Client: My target is a bacterial polymerase beta nucleotidyltransferase domain-containing protein: MKLKERFLKIAEDFSVELIFLFGSQKEKGYSLLKGEKIRDTDPLADLDVGVVFKKGAFPKKPYKNFGSLYFEFAEIFSPLKIDLVFLQETESVLQFEAIKGICVFKKSREALDDYIERVLKFAADWKVMRDRIDNEFLGLGARYDK

My starting binder is an antibody Fv: VH: QVQLQESGPGLVKPSETLSLTCTVSGFSIYQRRFHWVRQAPGKGLEWLGVIQYSGVAYYNTPFTSRLTISVDTSKNQFSLKLSSVTAADTAVYYCARIFGNLDHHWGQGTLVTVSS VL: EIVLTQSPDFQSVTPKEKVTITCRASQSGPVVFHWYQQKPDQSPKLLIKQVDTLESGIPSRFSGSGSGTDFTLTINSLEAEDAATYYCQQSYKNSATFGQGTKLEIK

A model of the two together, with the target as the first chain:
């Protein structure tokens, strides 16, 4: 089974729409998907693998699906140690880090674009709150820069 | 169609090395992990170890000194060598995929008898 | 290291009765847990994958349940063809372990 067919089967079996590689090891993870050898693995570093489920299909028993998906990805990205994340149950900051990574599977362009828009809306709200806190702490008032 | 097929000598003398090969057809061993499992006559299933396509293997603790699992990606094969065998190593040996939820496969198994 | 302890080791059961086989793991956490059926001179056959998901082609009288360290295989209304040995299996990190097996016989 080719890698793309394998990801499609995972997506069908677990209702997954998107898979991202992110964090410091993302390029090594992507190299493995391209069939390239990797070198200099850091035993303390993890490849971050983020999963987004189809809207309304988030697992009722996430622990069970976590084990199943963990072993599928651990096999694919061997010998890298993986850190599997169900992105929809995480804070917006982590989801923002994921969309800045590498999307290695998408069910459709629309699914990816819709998710990115949702994450960017959350990030914009967070940036407004962060800017307000920084402004009050520094006593600088409103800023005009972009 | 995916198949795993064990091959090797059915009879091995005590103190010698048992050597088996698993040939994988119907899909590539690339980015996959494969296992050896054995079953002595009338006994339960015993996991021996796992090999990654990269050549990294992990072994069940009792076998770490005698067991070597290896892979040949150009032949889509992986192999088992068990040294210093005794009659206790007489078993049906299976190659298999038993981690995760997807692509479970067992070979048909091959009986290896350790006898003088 | 993971140790799986099945109970019972052996059971003689009347047809159409409910059978319960338990498996206790020494390790909890993110794992994969399967149930197999094995008949004489055959390879193990996957029945239940990941605790409670019935494998394609397996009769609905088989079901799995459990969490943490305690897992159960249930056969509702046993049939003669269900006489076999049953194994639980847990995968954790880079290893796997099988339970010792439960042999079912038909009275």
């Amino acid at each position: 089974m080719k890698l793309k067919e394998r990801f499609l089967k995972i997506a069908e079996d677990f209702s997954v729409e998107l898979i991202f590689l992110f964090g410091s090891q993302k390029e090594k993870g992507y190299s493995l998907l391209k069939g390239e050898k990797i070198r200099d693995t850091d035993p303390l570093a993890d490849l971050d693998v983020g999963v987004v489920f189809k809207k309304g299909a988030f697992p009722k028993k996430p622990y069970k699906n976590f084990g199943s998906l963990y072993f599928e990805f651990a096999e694919i990205f061997s010998p890298l140690k993986i850190d599997l994340v169900f992105l929809q149950e995480t804070e917006s900051v982590l989801q923002f880090e994921a969309i800045k990574g590498i999307c290695v599977f998408k069910k459709s362009r629309e699914a990816l674009d819709d998710y990115i828009e949702r994450v960017l809306k959350f990030a914009a709200d967070w940036k407004v709150m962060r800017d307000r806190i920084d402004n009050e702490f520094l006593g600088l008032g409103a800023r005009y820069d972009k | 169609q995916v198949q795993l097929q064990e091959s090797g000598p059915g009879l091995v003398k005590p103190s010698e090395t048992l050597s088996l090969t698993c040939t994988v057809s119907g899909f590539s061993i690339y980015q996959r992990r494969f296992h050896w499992v054995r079953q002595a006559p009338g006994k339960g299933l015993e996991w021996l170890g796992v090999i990654q396509y990269s050549g990294v293997a992990y072994y069940n603790t009792p076998f770490t000194s005698r067991l070597t699992i290896s892979v040949d990606t150009s032949k889509n094969q992986f192999s088992l060598k068990l040294s210093s065998v005794t009659a206790a190593d007489t078993a049906v040996y299976y190659c298999a995929r038993i981690f995760g939820n997807l692509d479970h496969h067992w070979g048909q198994g091959t009986l290896v008898t350790v006898s003088s | 290291e993971i140790v799986l302890t099945q109970s019972p080791d052996f059971q003689s059961v009347t047809p159409k009765e409910k059978v319960t086989i338990t498996c206790r793991a020494s390790q909890s956490g993110p794992v994969v847990f399967h149930w197999y059926q094995q008949k004489p001179d055959q390879s193990p056959k996957l029945l239940i994958k990941q605790v409670d998901t019935l494998e394609s082609g397996i009769p609905s009288r088989f079901s799995g349940s459990g969490s943490g360290t305690d897992f159960t295989l249930t056969i509702n209304s046993l049939e003669a063809e269900d006489a076999a040995t049953y194994y639980c299996q847990q995968s954790y990190k880079n290893s796997a372990t099988f339970g010792q097996g439960t042999k079912l016989e038909i009275k």

Where do they meet?

Consultant: Mainly along the target's helix from Lys64 to Glu75 and the following loop, with Arg6 nearby. Binder residues carry H: for heavy or L: for light, target residues have no prefix, and numbering is sequential along each chain. Every structure and outcome here comes from computation, and none from an assay.

Client: H:Gln31 hydrogen-bonds to the Leu32 backbone and, through its own backbone, to Arg6. H:Gln52 touches and hydrogen-bonds to Ser78. Does changing H:Gln31 to Gly and H:Gln52 to Tyr improve or worsen binding?

Consultant: It improves predicted binding, so this variant becomes the parent sequence. H:Gly31 keeps the Arg6 bond, while H:Tyr52 lies against Ala74, Glu75 and Ser78. Elsewhere, H:Tyr30 reaches Leu3, H:Arg33 reaches Phe71, and H:Ser54 bonds to Ser78. The ring may cover the helix end better, but neither mutation is tested alone.

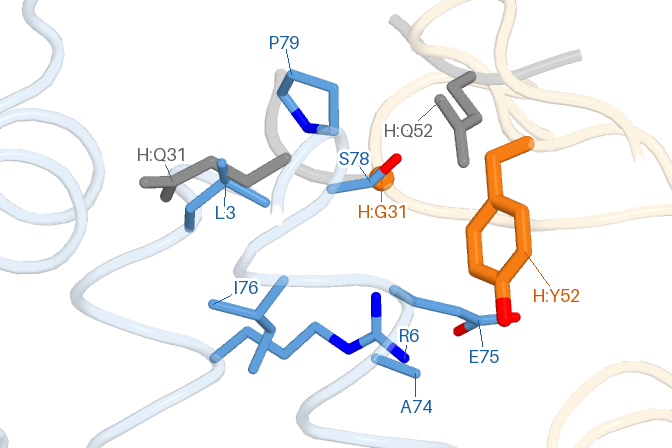
H:Gln31 to Gly and H:Gln52 to Tyr, with old side chains gray, new ones orange, and target residues including Arg6, Glu75 and Ser78 blue. The close-ups each come from a single predicted structure, whose polar contacts are dashed; the description keeps to bonds found in a majority of the models.

Client: H:Ser54 has that Ser78 bond and rests against Ser78 and Pro79. Tell me whether H:Ser54 to Tyr affects binding.

Consultant: It seems to: predicted binding weakens greatly. The Ser78 bond survives, but the Pro79 contact goes, as do those of H:Tyr30 with Leu3, H:Arg33 with Phe71 and L:Gln50 with Ser68. A ring is probably too bulky beside this loop and shifts the binder.

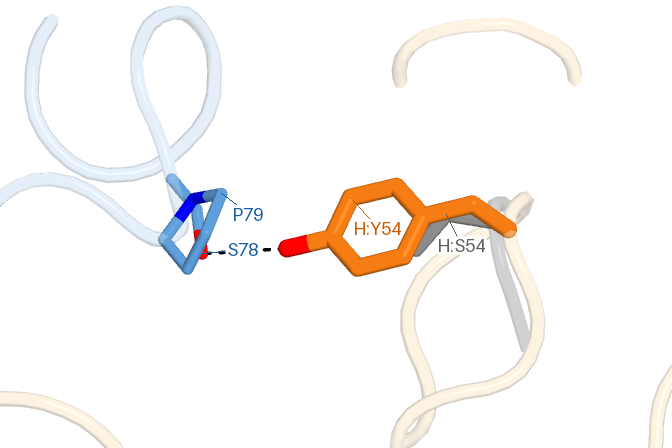
H:Ser54 to Tyr beside Ser78 and Pro79, with the old binder laid onto the new pose.

Client: H:Tyr52 covers Ala74, Glu75 and Ser78, and L:Val32 meets Gly67 and Phe71. Categorise H:Tyr52 to Thr with L:Val32 to Ile: affinity-enhancing, affinity-reducing, or affinity-neutral.

Consultant: Strongly affinity-reducing, by prediction. H:Thr52 retains only Ser78 and L:Ile32 only Phe71, and several other contacts disappear. Threonine may be too short to span the helix end, though either mutation could be responsible.

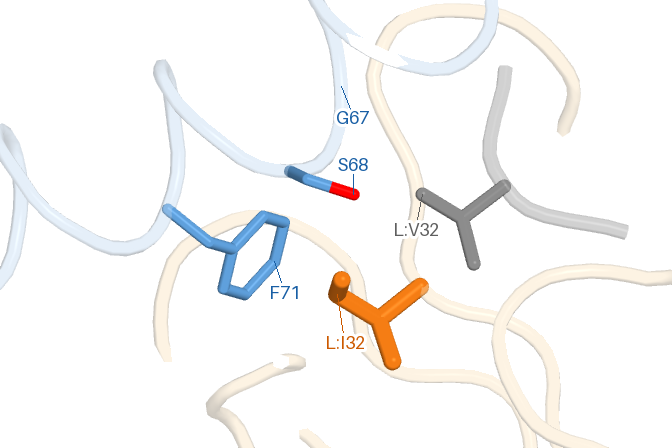
L:Val32 to Ile beside Gly67, Ser68 and Phe71.

Client: H:Val56 sits against Pro79, next to the patch under H:Tyr52. Relative to the parent sequence, would H:Tyr52 to His with H:Val56 to Tyr be expected to raise or lower binding?

Consultant: Lower it, most likely by a lot. H:His52 bonds to the Glu75 backbone and touches Ser78 but loses Ala74, while H:Tyr56 still meets Pro79. H:Ser54 lets go of Ser78. A smaller, more polar ring at H:52 or crowding at H:56 could explain it.

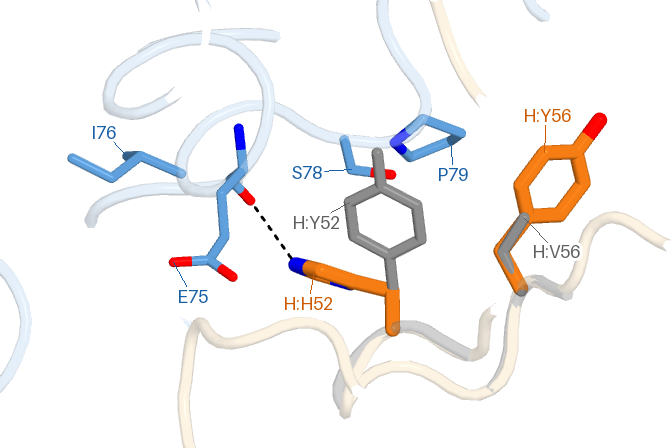
H:Tyr52 to His and H:Val56 to Tyr near Glu75, Ser78 and Pro79, with the old binder laid onto the new pose.

Client: Beside H:Tyr52, H:Tyr53 only grazes Leu3, Glu75, Ile76 and Ser78. True or false: H:Tyr52 to Phe with H:Tyr53 to Trp would outperform the parent sequence.

Consultant: False, they are predicted to roughly tie, so the parent sequence stays. H:Phe52 contacts Glu75 and Ser78, and H:Trp53 reaches Leu32 and bonds to the Glu75 backbone. Both positions remain large and aromatic, suggesting the hydroxyls are dispensable, although opposing effects could cancel.

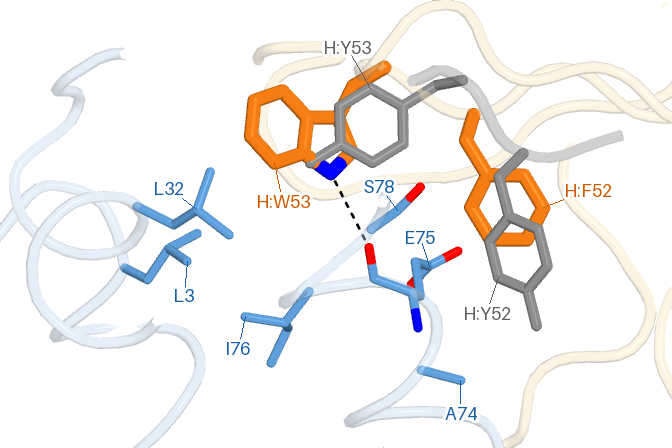
H:Tyr52 to Phe and H:Tyr53 to Trp near Leu32, Ala74, Glu75 and Ser78.

Client: H:Arg32 also makes only light contact, with Arg6 and Glu75. Would a variant with H:Arg32 to Gln and H:Tyr53 to Arg bind weaker or stronger?

Consultant: Much weaker, the prediction says. There is no reliable placement of the binder from which to read contacts. Losing the ring at H:53 or putting a positive charge there may hurt, but I cannot separate that from the change at H:32.

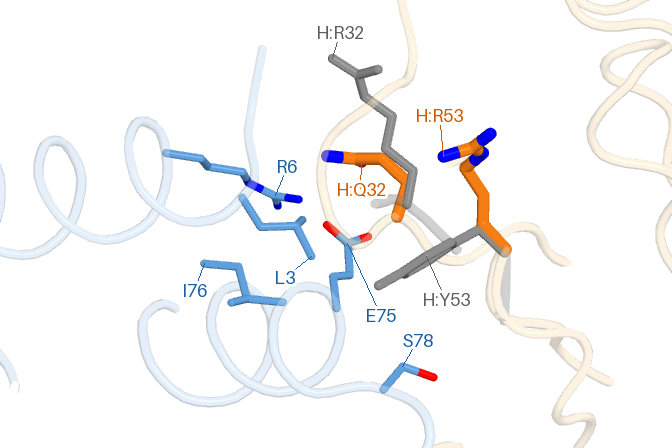
H:Arg32 to Gln and H:Tyr53 to Arg near Leu3, Arg6 and Glu75, with the variant laid onto the earlier design's pose.

Client: Given those faint H:Tyr53 contacts, can you tell me whether H:Tyr53 to Val alone improves or worsens binding?

Consultant: It sharply worsens predicted binding, and the binder's position becomes uncertain. The old contacts don't explain so large a loss. Perhaps the ring fills space or supports its own loop in a way that a small, branched side chain cannot.

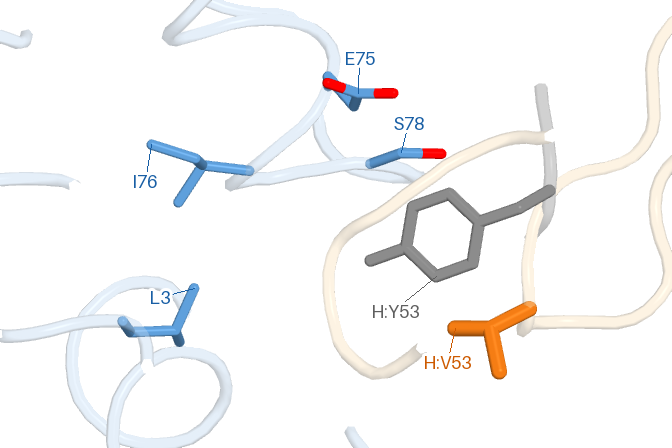
H:Tyr53 to Val beside Leu3, Glu75, Ile76 and Ser78.

Client: H:Arg97 forms a salt bridge with Glu75 but lies near the like charge of Arg6. Tell me whether H:Arg97 to Tyr affects binding.

Consultant: It seems to: computed binding falls steeply, with no dependable pose. Tyrosine cannot pair its way into a salt bridge, having no positive charge, so the attraction to Glu75 probably outweighs any repulsion from Arg6.

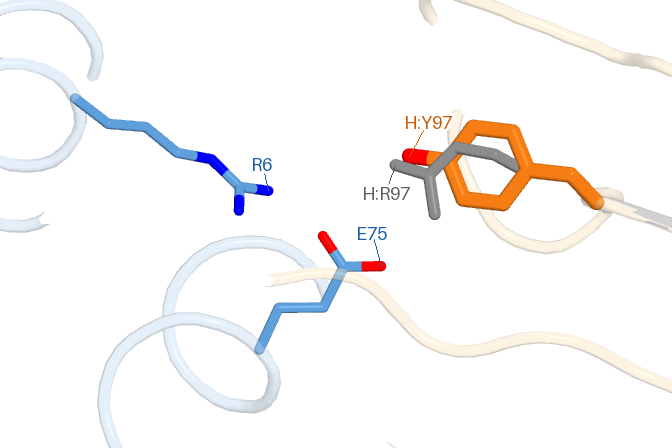
H:Arg97 to Tyr beside Arg6 and Glu75, with the variant laid onto the earlier design's pose.

Client: H:Tyr30 leans on Leu3, and L:Ser91 on Phe71. How would you categorise H:Tyr30 to Lys with L:Ser91 to Lys?

Consultant: Predicted to be heavily affinity-reducing. The complex is too uncertain to describe. Each mutation puts a long, charged side chain beside a hydrophobic target residue, where shedding water would be costly, so either or both may contribute.

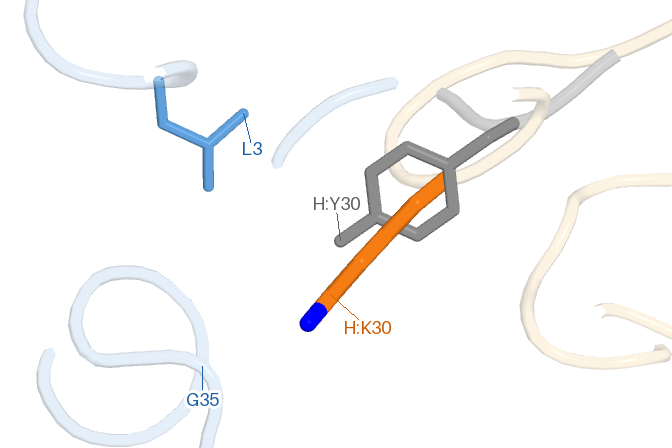
H:Tyr30 to Lys beside Leu3 and Gly35.

Client: L:Tyr92 just brushes Phe71, while H:Tyr52 covers the helix end. Would H:Tyr52 to Leu with L:Tyr92 to Met raise or lower binding?

Consultant: It is expected to lower it greatly, and no trustworthy pose emerges. Both replacements are hydrophobic but lack a flat ring, hinting that shape matters at one or both positions.

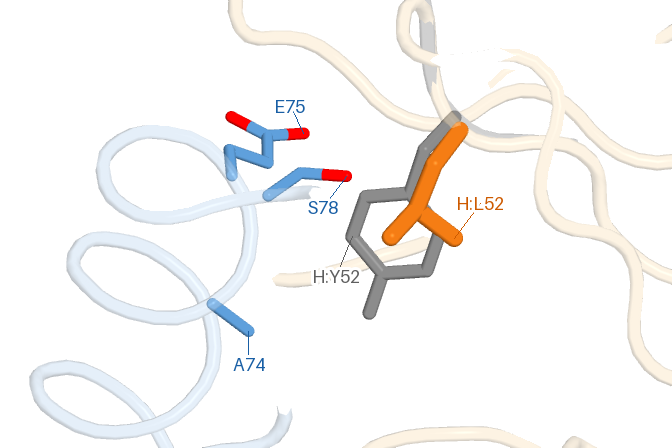
H:Tyr52 to Leu beside Ala74, Glu75 and Ser78, with the variant laid onto the earlier design's pose.

Client: H:Arg33 lies against Phe71 and Glu75, and its backbone bonds to Glu75. True or false: H:Arg33 to Leu would outperform the parent sequence.

Consultant: False, the two come out about level in the prediction, and leucine is not carried forward. H:Leu33 loses Phe71 but keeps both interactions with Glu75, while light-chain contacts rearrange around Tyr63 and Phe66. The positive charge at H:33 appears unnecessary, as the bond comes from the backbone.

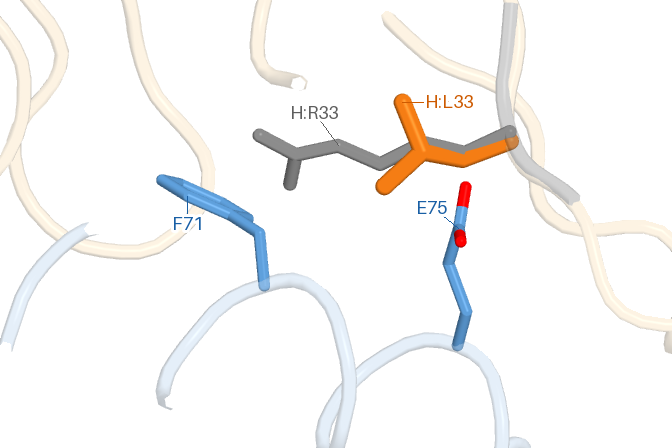
H:Arg33 to Leu beside Phe71 and Glu75.

Client: Returning to the salt bridge between H:Arg97 and Glu75, would the H:Arg97 to Lys variant bind weaker or stronger?

Consultant: Far weaker, as modelled. H:Lys97 keeps the salt bridge and is no longer close to Arg6, so the contacts don't account for it. Charge alone seems insufficient; arginine's reach and its flat, multiply hydrogen-bonding tip may matter.

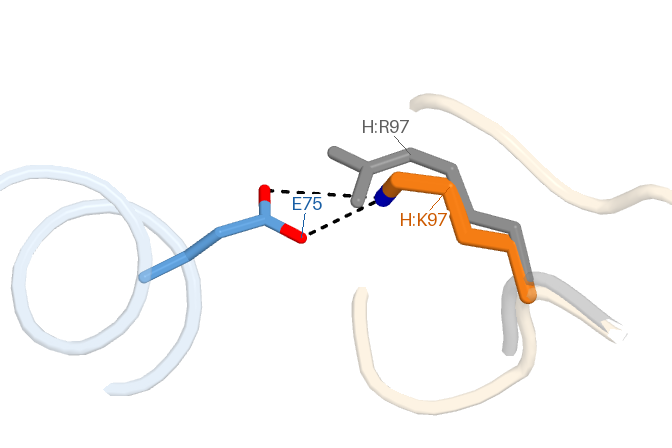
H:Arg97 to Lys beside Glu75, with the old binder laid onto the new pose.

Client: H:Arg33 meets Phe71 and Glu75, and H:Ser54 meets Ser78 and Pro79. Does H:Arg33 to Ile with H:Ser54 to Tyr improve or worsen binding?

Consultant: It worsens predicted binding severely, leaving the pose unresolved. H:Tyr54 already causes a large drop alone and could suffice here, so this says little about isoleucine.

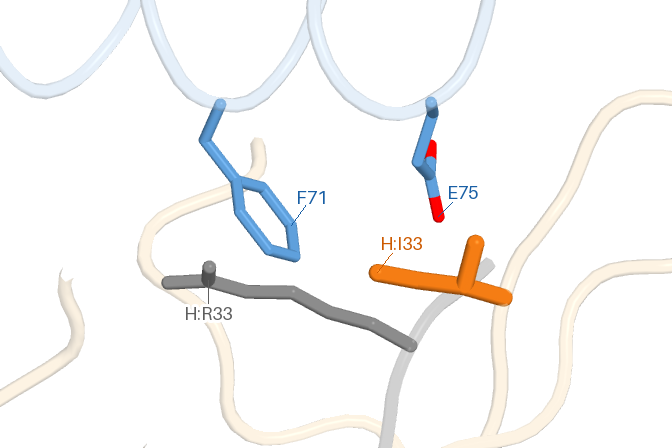
H:Arg33 to Ile beside Phe71 and Glu75.

Client: H:Tyr53 skims Leu3, Glu75, Ile76 and Ser78. Tell me whether H:Tyr53 to Asn affects binding.

Consultant: It seems to: modelled binding weakens greatly, again without a credible placement. Smaller polar and hydrophobic replacements both fare poorly, whereas the tryptophan-containing variant holds level, which points to a need for aromatic bulk.

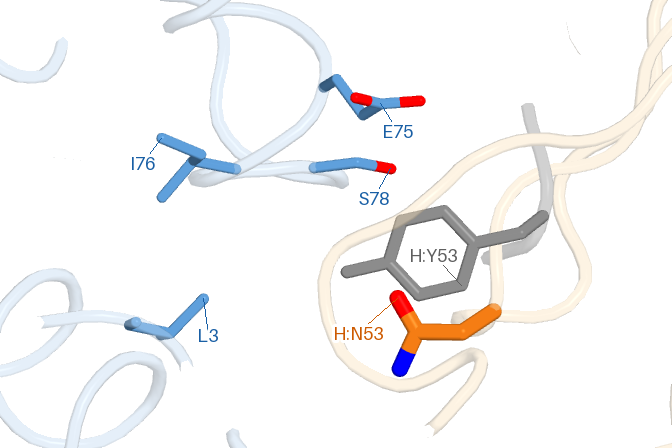
H:Tyr53 to Asn beside Leu3, Glu75, Ile76 and Ser78.

Client: H:Ser54 bonds to Ser78 and touches Pro79. Categorise H:Ser54 to Thr.

Consultant: Affinity-enhancing, by prediction, and it joins the parent sequence. H:Thr54 keeps the Ser78 bond, though not the Pro79 contact. H:Tyr58 now meets Lys81, H:Phe99 meets Glu72, and L:Val51 meets Tyr63. Threonine preserves the hydroxyl and adds just a methyl, which may steady the loop without crowding it.

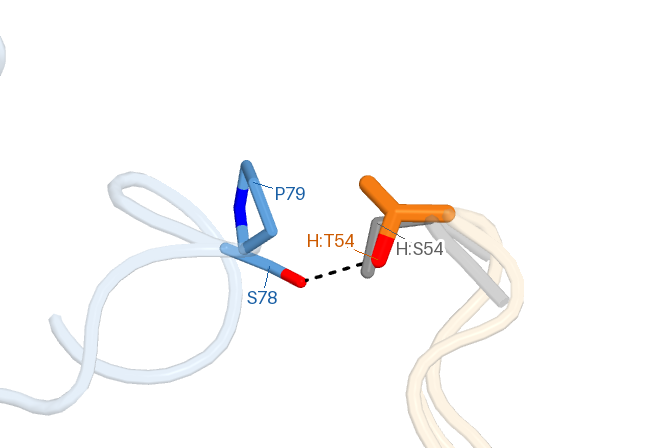
H:Ser54 to Thr beside Ser78 and Pro79.

Client: H:Arg33 still touches Phe71 and Glu75, with its backbone bond to the latter. Relative to this parent sequence, would H:Arg33 to Ser raise or lower binding?

Consultant: It is expected to raise it, so serine is carried forward. H:Ser33 keeps the backbone bond and adds a side-chain hydrogen bond to Glu75. H:Thr54 gains Pro79 and H:Asn101 bonds to Ser68, although H:Phe99 loses Glu72 and Glu75. A short hydroxyl probably suits the carboxylate, offering a bond that leucine cannot.

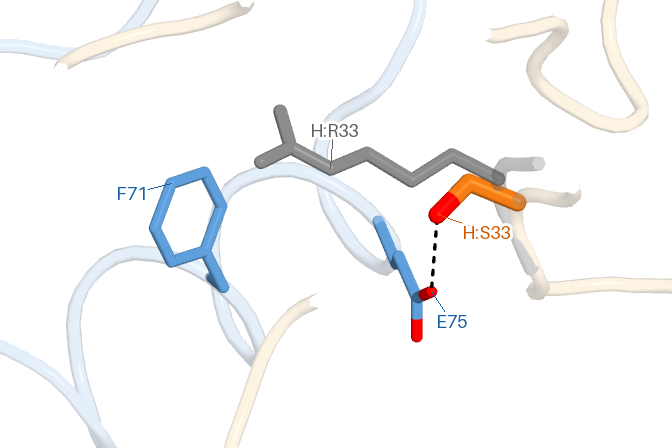
H:Arg33 to Ser beside Phe71 and Glu75.

Client: L:Lys93 hardly reaches Tyr70 and Phe71. True or false: L:Lys93 to Val would outperform the parent sequence.

Consultant: False, it is predicted to underperform by a wide margin. L:Val93 makes no consistent target contact. H:Tyr52 loses Ala74 and L:Val32 loses Gly67, while H:Tyr30 gains Lys2 and Leu32, and H:Arg32 approaches the like-charged Arg6. These distant changes suggest the binder shifts, but the cause is unclear.

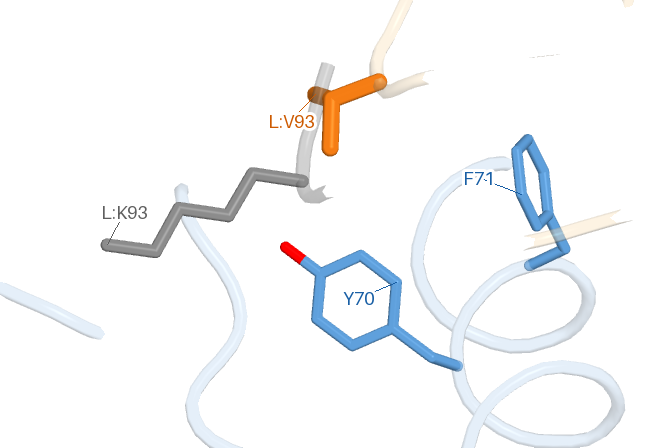
L:Lys93 to Val beside Tyr70 and Phe71.

Client: Which design is best overall?

Consultant: The one combining H:Gln31 to Gly, H:Arg33 to Ser, H:Gln52 to Tyr and H:Ser54 to Thr. Its predicted binding is far better than the start's, and its interface is confidently modelled. Its sequence is: VH: QVQLQESGPGLVKPSETLSLTCTVSGFSIYGRSFHWVRQAPGKGLEWLGVIYYTGVAYYNTPFTSRLTISVDTSKNQFSLKLSSVTAADTAVYYCARIFGNLDHHWGQGTLVTVSS VL: EIVLTQSPDFQSVTPKEKVTITCRASQSGPVVFHWYQQKPDQSPKLLIKQVDTLESGIPSRFSGSGSGTDFTLTINSLEAEDAATYYCQQSYKNSATFGQGTKLEIK

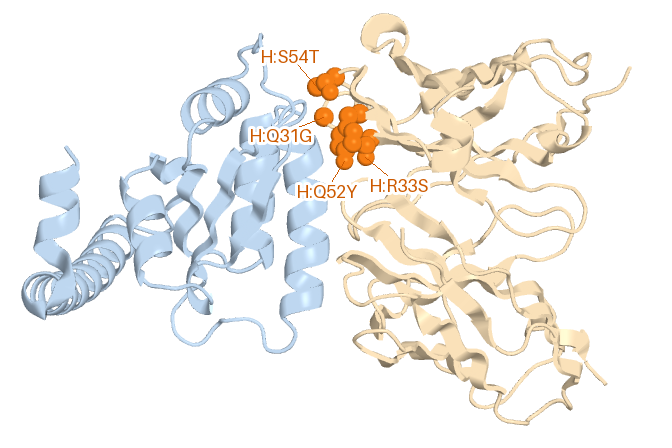
The whole final complex, with the target pale blue, the binder pale orange, and side chains that differ from the start as orange spheres.

Client: What does this target want from a binder?

Consultant: The predictions favor holding Glu75 with arginine at H:97 and serine at H:33. Around the helix end and Ser78, they favor large aromatics at H:52 and H:53, though H:52 is only ever changed alongside another position, and a small hydroxyl side chain at H:54, preferably threonine.

In the modelled complex, H:Phe99, L:Val32 and L:Ser91 surround Phe71, while H:Asn101 and H:Leu102 meet Ser68 and Glu72. Acidic L:Asp52 pairs with Lys61 and Lys64, and polar L:Gln50 and L:Thr53 also bond to Lys64. None of these is varied alone, so their individual importance is uncertain.

The predictions disfavor a bulky ring at H:54, smaller side chains at H:53, and even the conservative lysine at H:97. They also caution against treating light contact as freedom to mutate, as H:Tyr53 and L:Lys93 show.